# Mutating a minibinder against a GIY-YIG nuclease family protein

The target was a GIY-YIG nuclease family protein from Bacillaceae.

Target sequence: MGNEHIVYMLICNDQSLYTGYTNDMDKRLHMHNSGKGAKYTRGRGPCRVVYQEYHETKEAALKREYAIKRMPRKKKVGLIARQLKEVTQNASSKKLPE

Starting minibinder: DENAAEEALEKMKKIIESDMSANEKVKEIKKIAKSAEESGGLFKFILPLANFVRYAQEQGLLSDKNVLKFLKLIVDILELVIREEREEQ

Computed backbone of the complex, before any changes:
């Protein structure tokens, strides 16, 4: 049951990056792509999740969301790339016979 | 190398948009990633990710729907990074 606090980034059809907060990522993404999302993403769809961070409290998540929103695009892309590399490294460390 | 990276990205995008099954898309993405890993950057991380996705699918840990979502995420991130690198020139 979702008490997870998620800061996320979307890439939208116009190549813009949107930063948001949610405690239910599936519901939030559905709202964005059904045309009922935040004003900033309406008319820019489809949007896809390219980054997620989990936080223990809403307060920590909102503070982080604010910090990410203020980052230049290059730094936001750097966070996204770093997350992909970290996921790959974790998958490699769990190596199983193929 | 920059041309190889862009060419590999376009091939991957075509695979993602195709009518292929999840299994076929993973197979084709792995082939492209293997041939492109010398391009550096994120490409060297794509093949291990594709292998993990294949393994997780075989173990019943990922549905075909989730495999497709993950592949699309990987390609979207790759495109984002490549475009950002191009815009710095």
């Amino acid at each position: 049951m979702g008490n997870e606090h998620i800061v996320y980034m979307l890439i939208c059809n116009d190549q813009s990056l949107y930063t948001g907060y949610t405690n239910d990522m599936d519901k939030r993404l559905h709202m964005h792509n059904s045309g009922k999302g935040a004003k900033y993403t309406r008319g820019r769809g489809p949007c896809r999740v390219v980054y997620q961070e989990y936080h223990e409290t809403k307060e920590a998540a909102l503070k982080r969301e604010y910090a990410i929103k203020r980052m230049p695009r290059k730094k936001k892309v750097g966070l996204i790339a770093r997350q992909l590399k970290e996921v790959t490294q974790n998958a490699s460390s769990k190596k199983l016979p193929e | 190398d920059e041309n190889a990276a862009e060419e590999a990205l376009e091939k991957m995008k075509k695979i993602i948009e195709s009518d292929m099954s999840a299994n076929e898309k993973v197979k084709e993405i792995k082939k492209i990633a293997k041939s492109a890993e010398e391009s550096g950057g994120l490409f060297k991380f794509i093949l291990p990710l594709a292998n993990f996705v294949r393994y997780a699918q075989e173990q019943g840990l990922l549905s075909d729907k989730n495999v497709l979502k993950f592949l699309k995420l990987i390609v979207d991130i790759l495109e984002l990074v490549i475009r950002e690198e191009r815009e710095e020139q």

All structures and binding effects described here were computed, and none were measured.

## 1. Glu37→Ala + Leu80→Met

Introducing Glu37→Ala + Leu80→Met into the starting binder was predicted to lower binding. Glu37, in a loop, had made no lasting contact, whereas Leu80, in helix 4, had rested on a hydrophobic patch formed by target Ile11, Val77 and Ile80. The variant could not be placed reliably on the target, and neither mutation could be singled out. The starting design remained the parent.

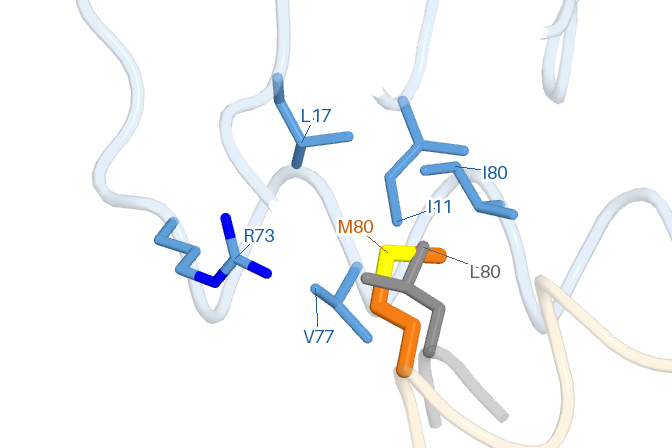
Leu80→Met near target Ile11, Val77 and Ile80, with the old side chain in gray, the new one in orange and target residues in blue. Here and below, any dashes link polar atoms that lie close in one sampled model; the text goes by what most predictions agree on, which may be fewer bonds.

## 2. Phe45→Leu + Glu84→Val

With Phe45→Leu + Glu84→Val in place, predicted binding stayed about level. In helix 3, leucine kept the phenylalanine's contacts with target Lys85 and Thr88 and added Leu84, but the backbone hydrogen bond to Thr88 disappeared. In helix 4, Val84 gave up a salt bridge to target Arg73 and lay against Lys74 and Val77. Gains and losses may have cancelled, and the parent was unchanged.

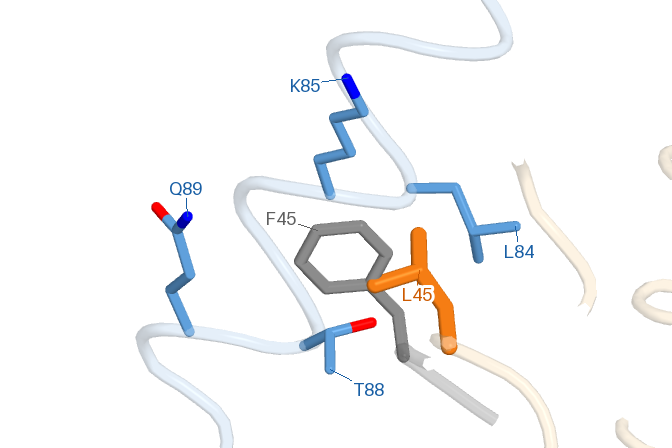
Phe45→Leu beside target Leu84, Lys85 and Thr88.

## 3. Phe52→His + Leu73→Gln

The next design tried Phe52→His + Leu73→Gln; modelled binding rose sharply. His52, in helix 3, touched target Ala91 just as phenylalanine had. Gln73, in helix 4, traded a hydrophobic contact with target Val50 for a hydrogen bond to the backbone of Val49, while binder Arg83 lost its hydrogen bond to target Gln15. An amide suits an available backbone group on a strand, though these small changes hardly explained so large a gain. This design became the parent.

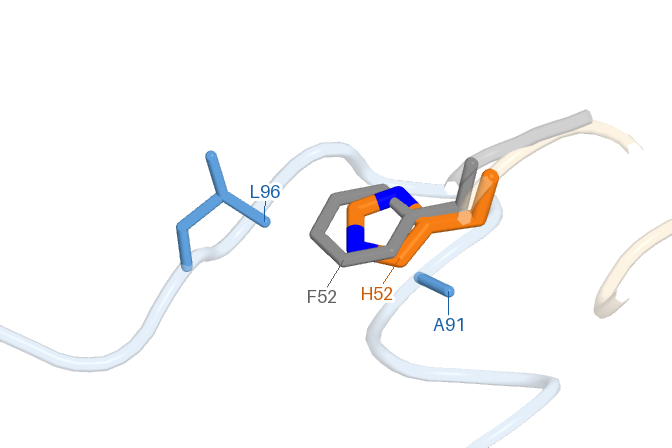
Phe52→His near target Ala91 and Leu96.

## 4. Leu49→Ser + Glu84→Val

Introducing Leu49→Ser + Glu84→Val was predicted to raise binding. Ser49, in helix 3, kept leucine's contact with target Leu84, let go of Thr88 and hydrogen-bonded to the backbone of Lys85. Val84 replaced the salt bridge to target Arg73 with nonpolar contact along Arg73, Lys74 and Val77; arginine and lysine have long hydrocarbon stems that can support a valine.

The binder also shifted: its Leu42 moved from target Leu84 and Lys85 to Val77 and Gly78, and its Phe45 reached Ala81. The smaller serine may have allowed this reseating. Both mutations were carried forward.

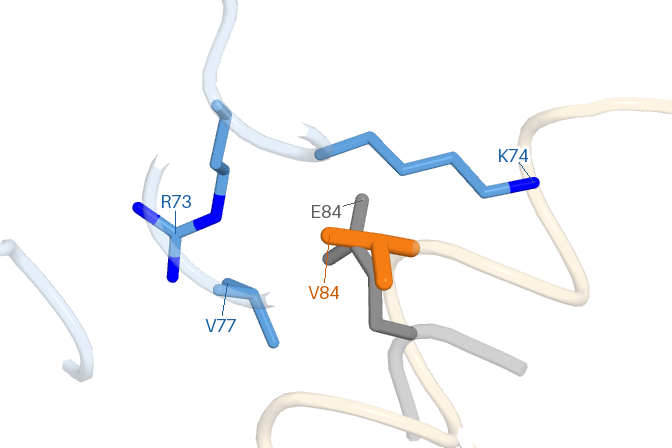
Glu84→Val beside target Arg73, Lys74 and Val77.

## 5. His52→Phe + Val81→Gln

With His52→Phe + Val81→Gln in place, predicted binding fell steeply, and no dependable complex emerged. In the shifted parent, His52 hydrogen-bonded to target Thr88 and to the backbone of Lys85 and Gln89, which a phenyl ring cannot do. Val81, in helix 4, had only grazed target Val77 and Ala81. Losing the histidine's bonds seemed the likelier cause, and the parent was kept.

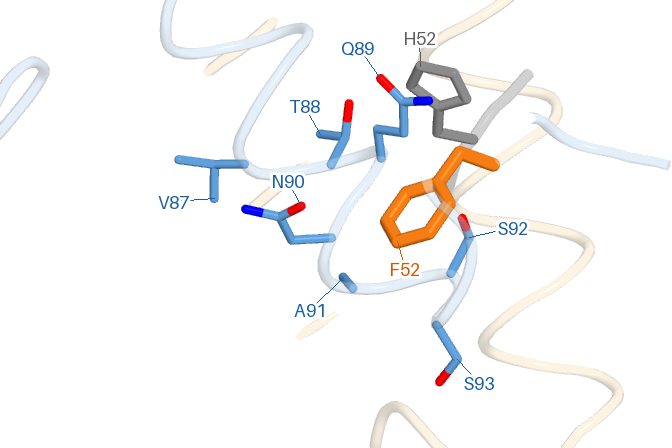
His52→Phe overlaid on the parent's pose, near target Thr88, Gln89 and Ala91.

## 6. Phe45→Leu + Gln59→Lys

When Phe45→Leu + Gln59→Lys was tried, modelled binding dropped a long way. Phe45 had spanned target Ala81, Arg82 and Lys85, but leucine reached only Ala81, and binder Leu42 slipped off Val77 and Gly78. Position 59, in helix 3, made no regular contact with either side chain. Leucine at 45 had been tolerated in design 2, so the ring may have mattered more after the shift, although Lys59 could also have contributed. Neither mutation was kept.

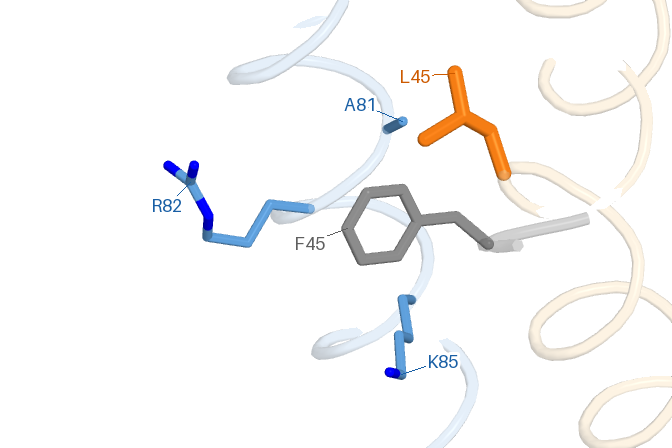
Phe45→Leu beside target Ala81, Arg82 and Lys85.

## 7. Ala22→Gln + Gln59→Lys

Introducing Ala22→Gln + Gln59→Lys was predicted to lower binding greatly, leaving the binder's placement uncertain. Neither Ala22, in helix 2, nor Gln59 had consistently touched the target, so contacts did not explain the loss. Lys59 appeared in both this design and the previous one, which made it suspect without isolating it. The parent stood.

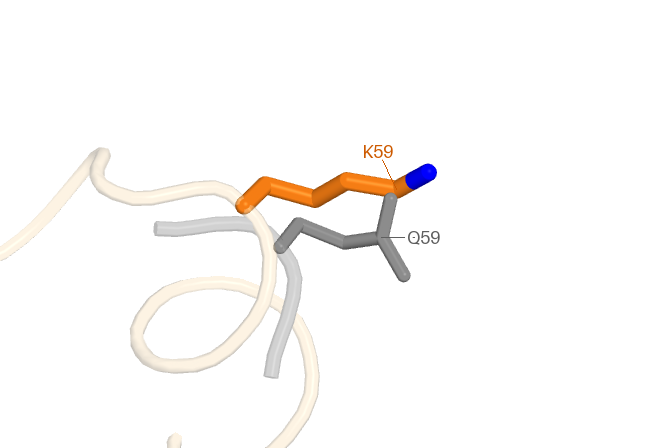
Gln59→Lys overlaid on the parent's pose, with no target residue near enough to draw.

## 8. His52→Phe + Leu80→Met

With His52→Phe + Leu80→Met in place, expected binding fell heavily, and the complex could not be modelled with confidence. Leu80 had sat against target Ile11, Leu17 and Val77, and methionine preserved its hydrophobic character. Phenylalanine at 52 again removed the capacity for side-chain hydrogen bonds, the more drastic chemical change. The pair was dropped.

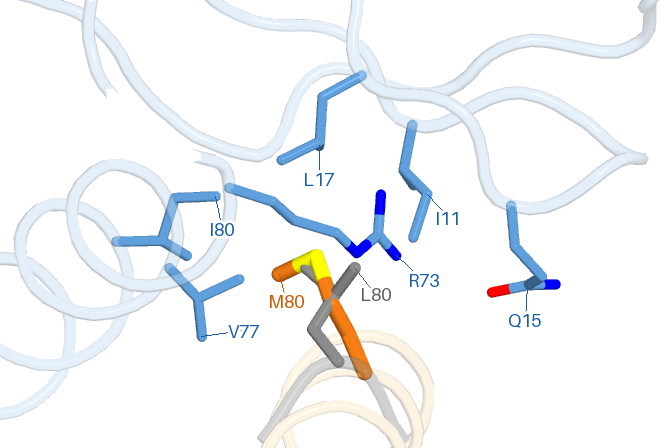
Leu80→Met among target Ile11, Leu17 and Val77.

## 9. Val81→Leu + Val84→Ile

This design tried Val81→Leu + Val84→Ile; computed binding dropped markedly. Leu81 made firmer contact with target Val77, and Ile84 kept valine's partners, Arg73, Lys74 and Val77. However, binder Leu42 lost target Val77 and Gly78, and binder Phe45 lost Arg82. Extra bulk on helix 4 may have displaced helix 3 from the surface they shared. The parent retained both valines.

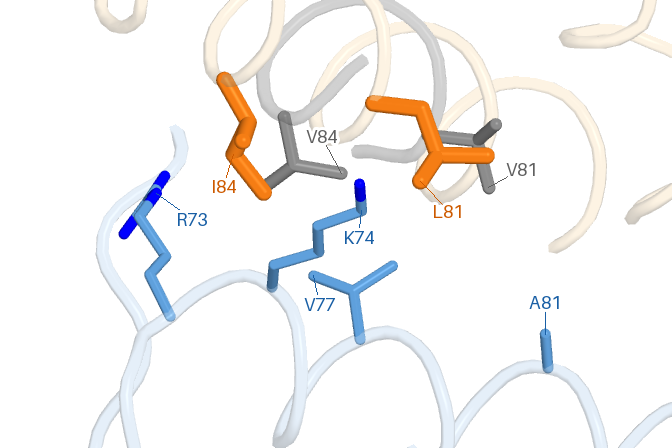
Val81→Leu + Val84→Ile near target Arg73, Lys74, Val77 and Ala81.

## 10. Ile74→Val + Leu80→Ile

Introducing Ile74→Val + Leu80→Ile was predicted to weaken binding severely, and no trustworthy pose was found. Ile74, in helix 4, had leaned on target Leu84, and valine is a carbon shorter. Isoleucine at 80 branches closer to the backbone than leucine and may have fitted target Ile11, Leu17 and Val77 poorly. Shape, as well as hydrophobicity, seemed to matter at one or both sites. Neither change was retained.

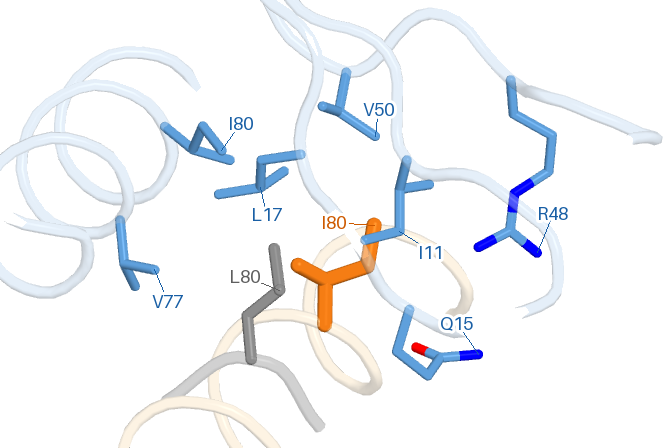
Leu80→Ile among target Ile11, Leu17, Val77 and Ile80.

## 11. Phe45→Asp + Gln73→Asn

With Phe45→Asp + Gln73→Asn in place, predicted binding fell far below the parent's, with no settled pose. Aspartate might seem a match for target Arg82 and Lys85, but it could not supply the broad nonpolar face that Phe45 had laid across them and Ala81. Gln73 only brushed target Val49 and Leu84 in this parent, and asparagine has less reach. The design was set aside.

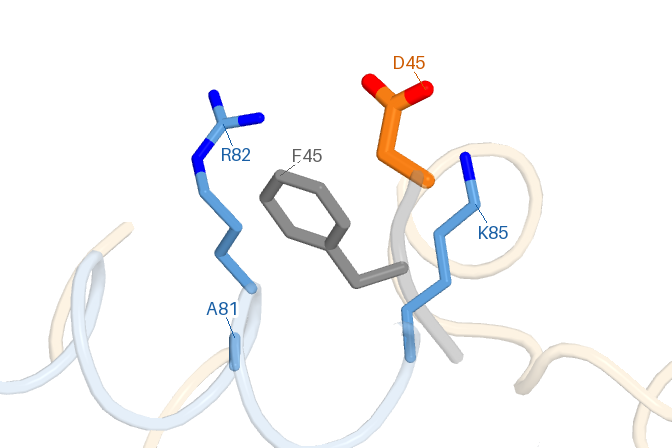
Phe45→Asp overlaid on the parent's pose, beside target Ala81, Arg82 and Lys85.

## 12. Leu62→Gln + Val84→Phe

When Leu62→Gln + Val84→Phe was tried, modelled binding dropped substantially. Loop residue 62 went from skimming target Ala91 to hydrogen-bonding with the backbone of Ala91 and Lys94 and touching Leu96. Phe84, however, kept only target Lys74, and binder Leu42 and Phe45 lost the same contacts as in design 9. Bulk at 84 had probably cost more than the new bonds supplied. The parent stayed.

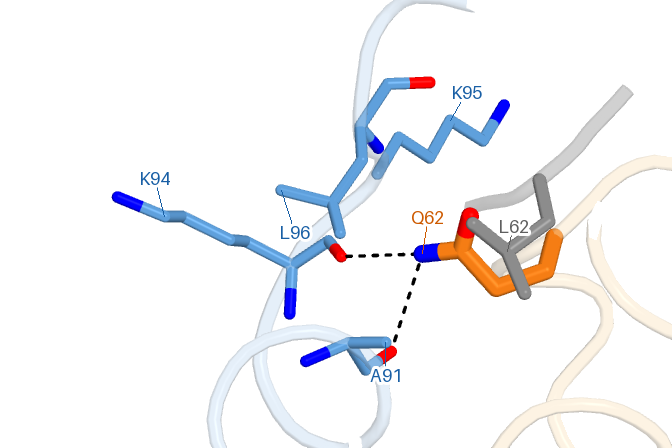
Leu62→Gln near target Ala91, Lys94 and Leu96.

## 13. Leu42→His + Arg83→Ser

Introducing Leu42→His + Arg83→Ser was predicted to lower binding. Leu42, in helix 3, had covered target Val77 and Gly78, a surface suited to a nonpolar partner, and histidine made no persistent contact. Position 83, in helix 4, exchanged a faint touch on target Gln15 for one on Arg73. The salt bridge from binder Glu85 to target Lys74 also vanished. Both mutations were discarded.

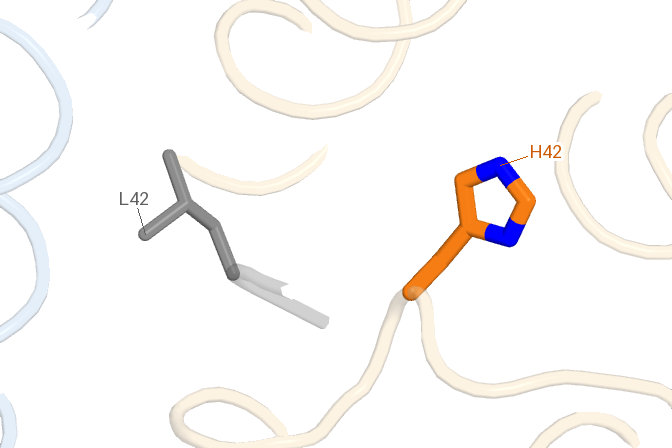
Leu42→His with the parent overlaid on the new pose and no target residue near enough to draw.

## 14. Leu62→Glu + Glu85→Trp

With Leu62→Glu + Glu85→Trp in place, expected binding fell sharply, and the binder had no reliable position. Tryptophan could not form the salt bridge that Glu85, in helix 4, had made with target Lys74. Glutamate at 62 put a charge where leucine had lightly met target Ala91. Either could have been responsible, and the parent was kept.

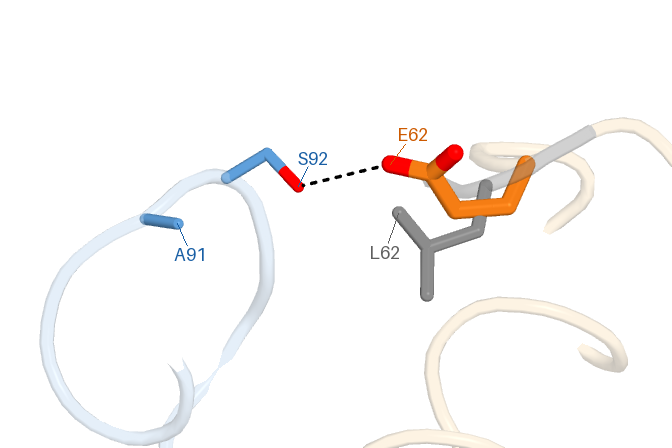
Leu62→Glu near target Ala91 and Ser92.

## 15. Asp76→Thr + Leu80→Met

Next came Asp76→Thr + Leu80→Met; modelled binding rose. Thr76, in helix 4, gave up aspartate's salt bridge to target Arg48 and sat lightly against Ile11, Arg48 and Val50. Met80 kept leucine's contacts with target Ile11, Leu17 and Val77, and binder Arg83 settled against Gln15.

An uncharged threonine may have suited the rim of this hydrophobic patch, with flexible methionine adapting beside it. Met80 had also appeared in designs 1 and 8, so those predicted losses probably depended on the accompanying mutations or the parent. This design became the new parent.

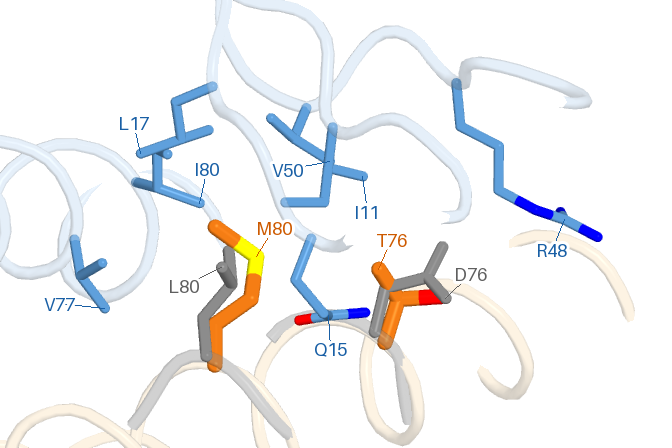
Asp76→Thr + Leu80→Met near target Ile11, Leu17, Arg48, Val50 and Val77.

## 16. His52→Phe + Ile77→Thr

Introducing His52→Phe + Ile77→Thr was predicted to lower binding greatly, and no convincing complex formed. Ile77, in helix 4, had nestled against target Ile80, Ala81 and Leu84, a nonpolar surface ill suited to threonine's hydroxyl. Reverting His52 had now accompanied a large predicted loss with three different partner mutations, which suggested that its hydrogen bonds mattered. The parent was unchanged.

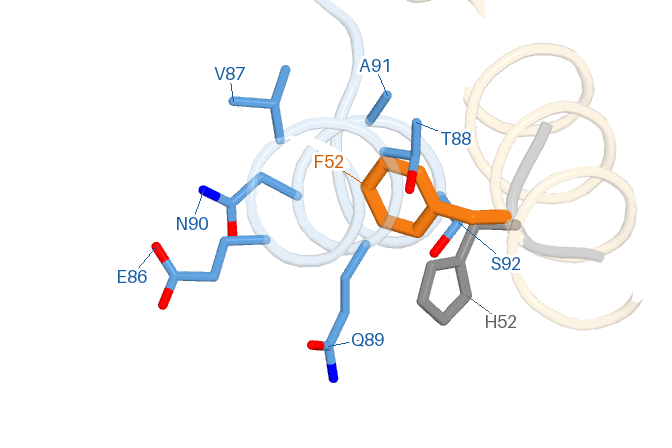
His52→Phe overlaid on the parent's pose, near target Thr88, Gln89 and Ser92.

## 17. Leu61→Ala + Ile74→Met

With Leu61→Ala + Ile74→Met in place, predicted binding fell steeply, leaving the pose unresolved. Alanine removed most of the loop side chain that had touched target Ser92. Methionine replaced the branched isoleucine against target Leu84 with a more flexible chain. Their effects could not be separated, and neither was carried forward.

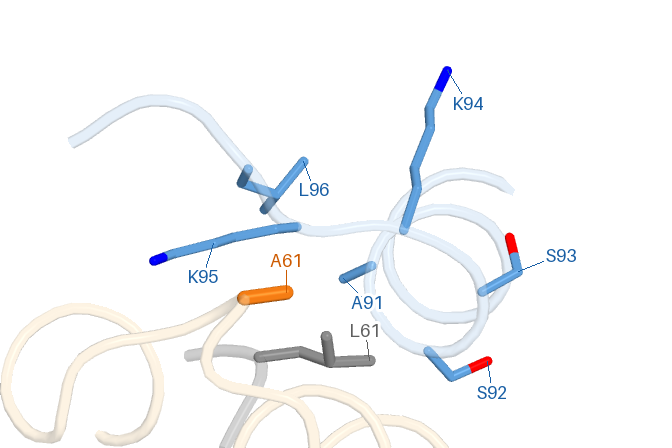
Leu61→Ala overlaid on the parent's pose, near target Ala91, Ser92 and Ser93.

## 18. Leu61→Ala + Glu79→Leu

When Leu61→Ala + Glu79→Leu was tried, modelled binding dropped heavily, again without a credible pose. Glu79, in helix 4, had made only glancing contact with target Gln15. The shared mutation pointed toward Leu61, which may have supported the binder's loop as well as touching target Ser92. The parent remained.

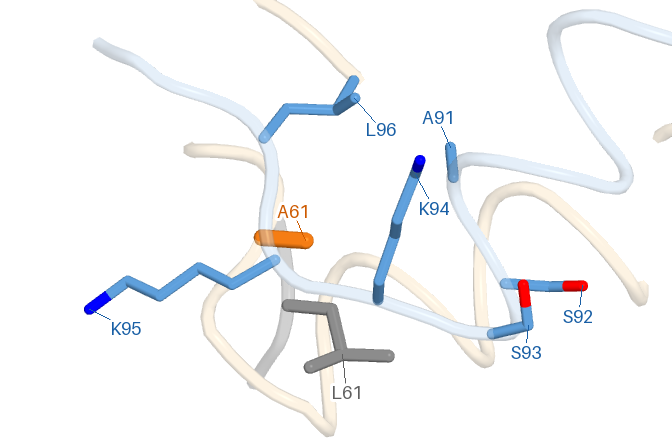
Leu61→Ala overlaid on the parent's pose, near target Ser92, Ser93 and Lys94.

## 19. Ala56→Pro + Thr76→Ile

Introducing Ala56→Pro + Thr76→Ile was predicted to lower binding severely, and the variant could not be positioned with confidence. Ala56 had met target Ser92 from within helix 3, where proline, lacking a backbone NH, would be expected to disrupt the helix. That could have masked any effect of the larger isoleucine near target Ile11, Arg48 and Val50. The parent was retained.

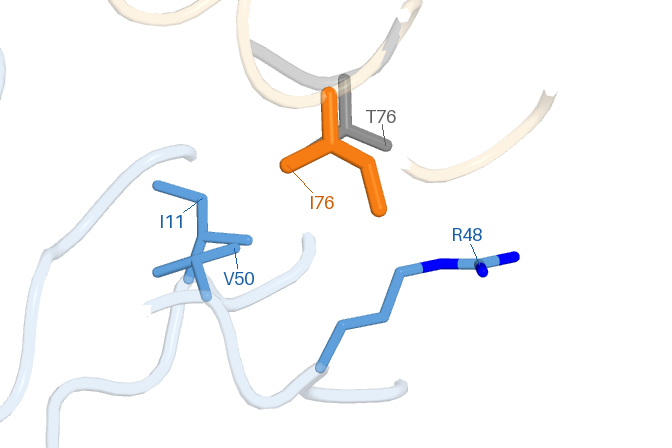
Thr76→Ile overlaid on the parent's pose, near target Ile11, Arg48 and Val50.

## What the predictions favored

Design 15 was the best overall, with a confidently modelled interface and far better predicted binding than the start. It carried Leu49→Ser + Phe52→His + Leu73→Gln + Asp76→Thr + Leu80→Met + Glu84→Val.

Final sequence: DENAAEEALEKMKKIIESDMSANEKVKEIKKIAKSAEESGGLFKFILPSANHVRYAQEQGLLSDKNVLKFLKQIVTILEMVIRVEREEQ

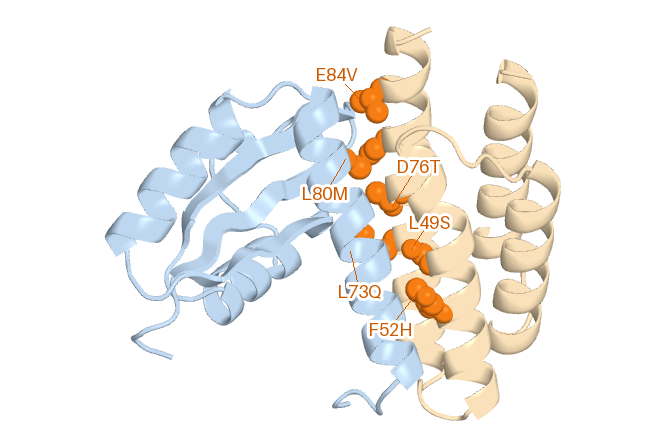
The final complex, with the target in pale blue, the binder in pale orange and side chains that differ from the start as orange spheres.

Because mutations came in pairs, preferences at single positions remained inferences. On binder helix 3, the predictions favored a nonpolar Leu42 over target Val77 and Gly78, and an aromatic Phe45 across Ala81, Arg82 and Lys85. Further along they favored hydrogen bonding: a small Ser49 to the backbone of target Lys85, and His52 to Thr88 and the nearby backbone. Binder Ala56 and the loop's Leu61 met target Ser92.

On helix 4, they favored hydrophobic side chains of the right shape: Ile74 and Ile77 around target Leu84, Met80 or leucine on Ile11, Leu17 and Val77, and a compact Val84 along Arg73 and Lys74. Polar residues bordered these, with binder Gln73 bonding to the backbone of target Val49, Thr76 near Arg48, and Glu85 and Glu88 pairing with Lys74. The starting salt bridges to target Arg48 and Arg73 appeared dispensable.

The predictions argued against phenylalanine at binder position 52, added bulk around 81 and 84, polar replacements at 42, 45 or 77, trimming Leu61, removing the charge at 85, lysine at 59 and proline within helix 3.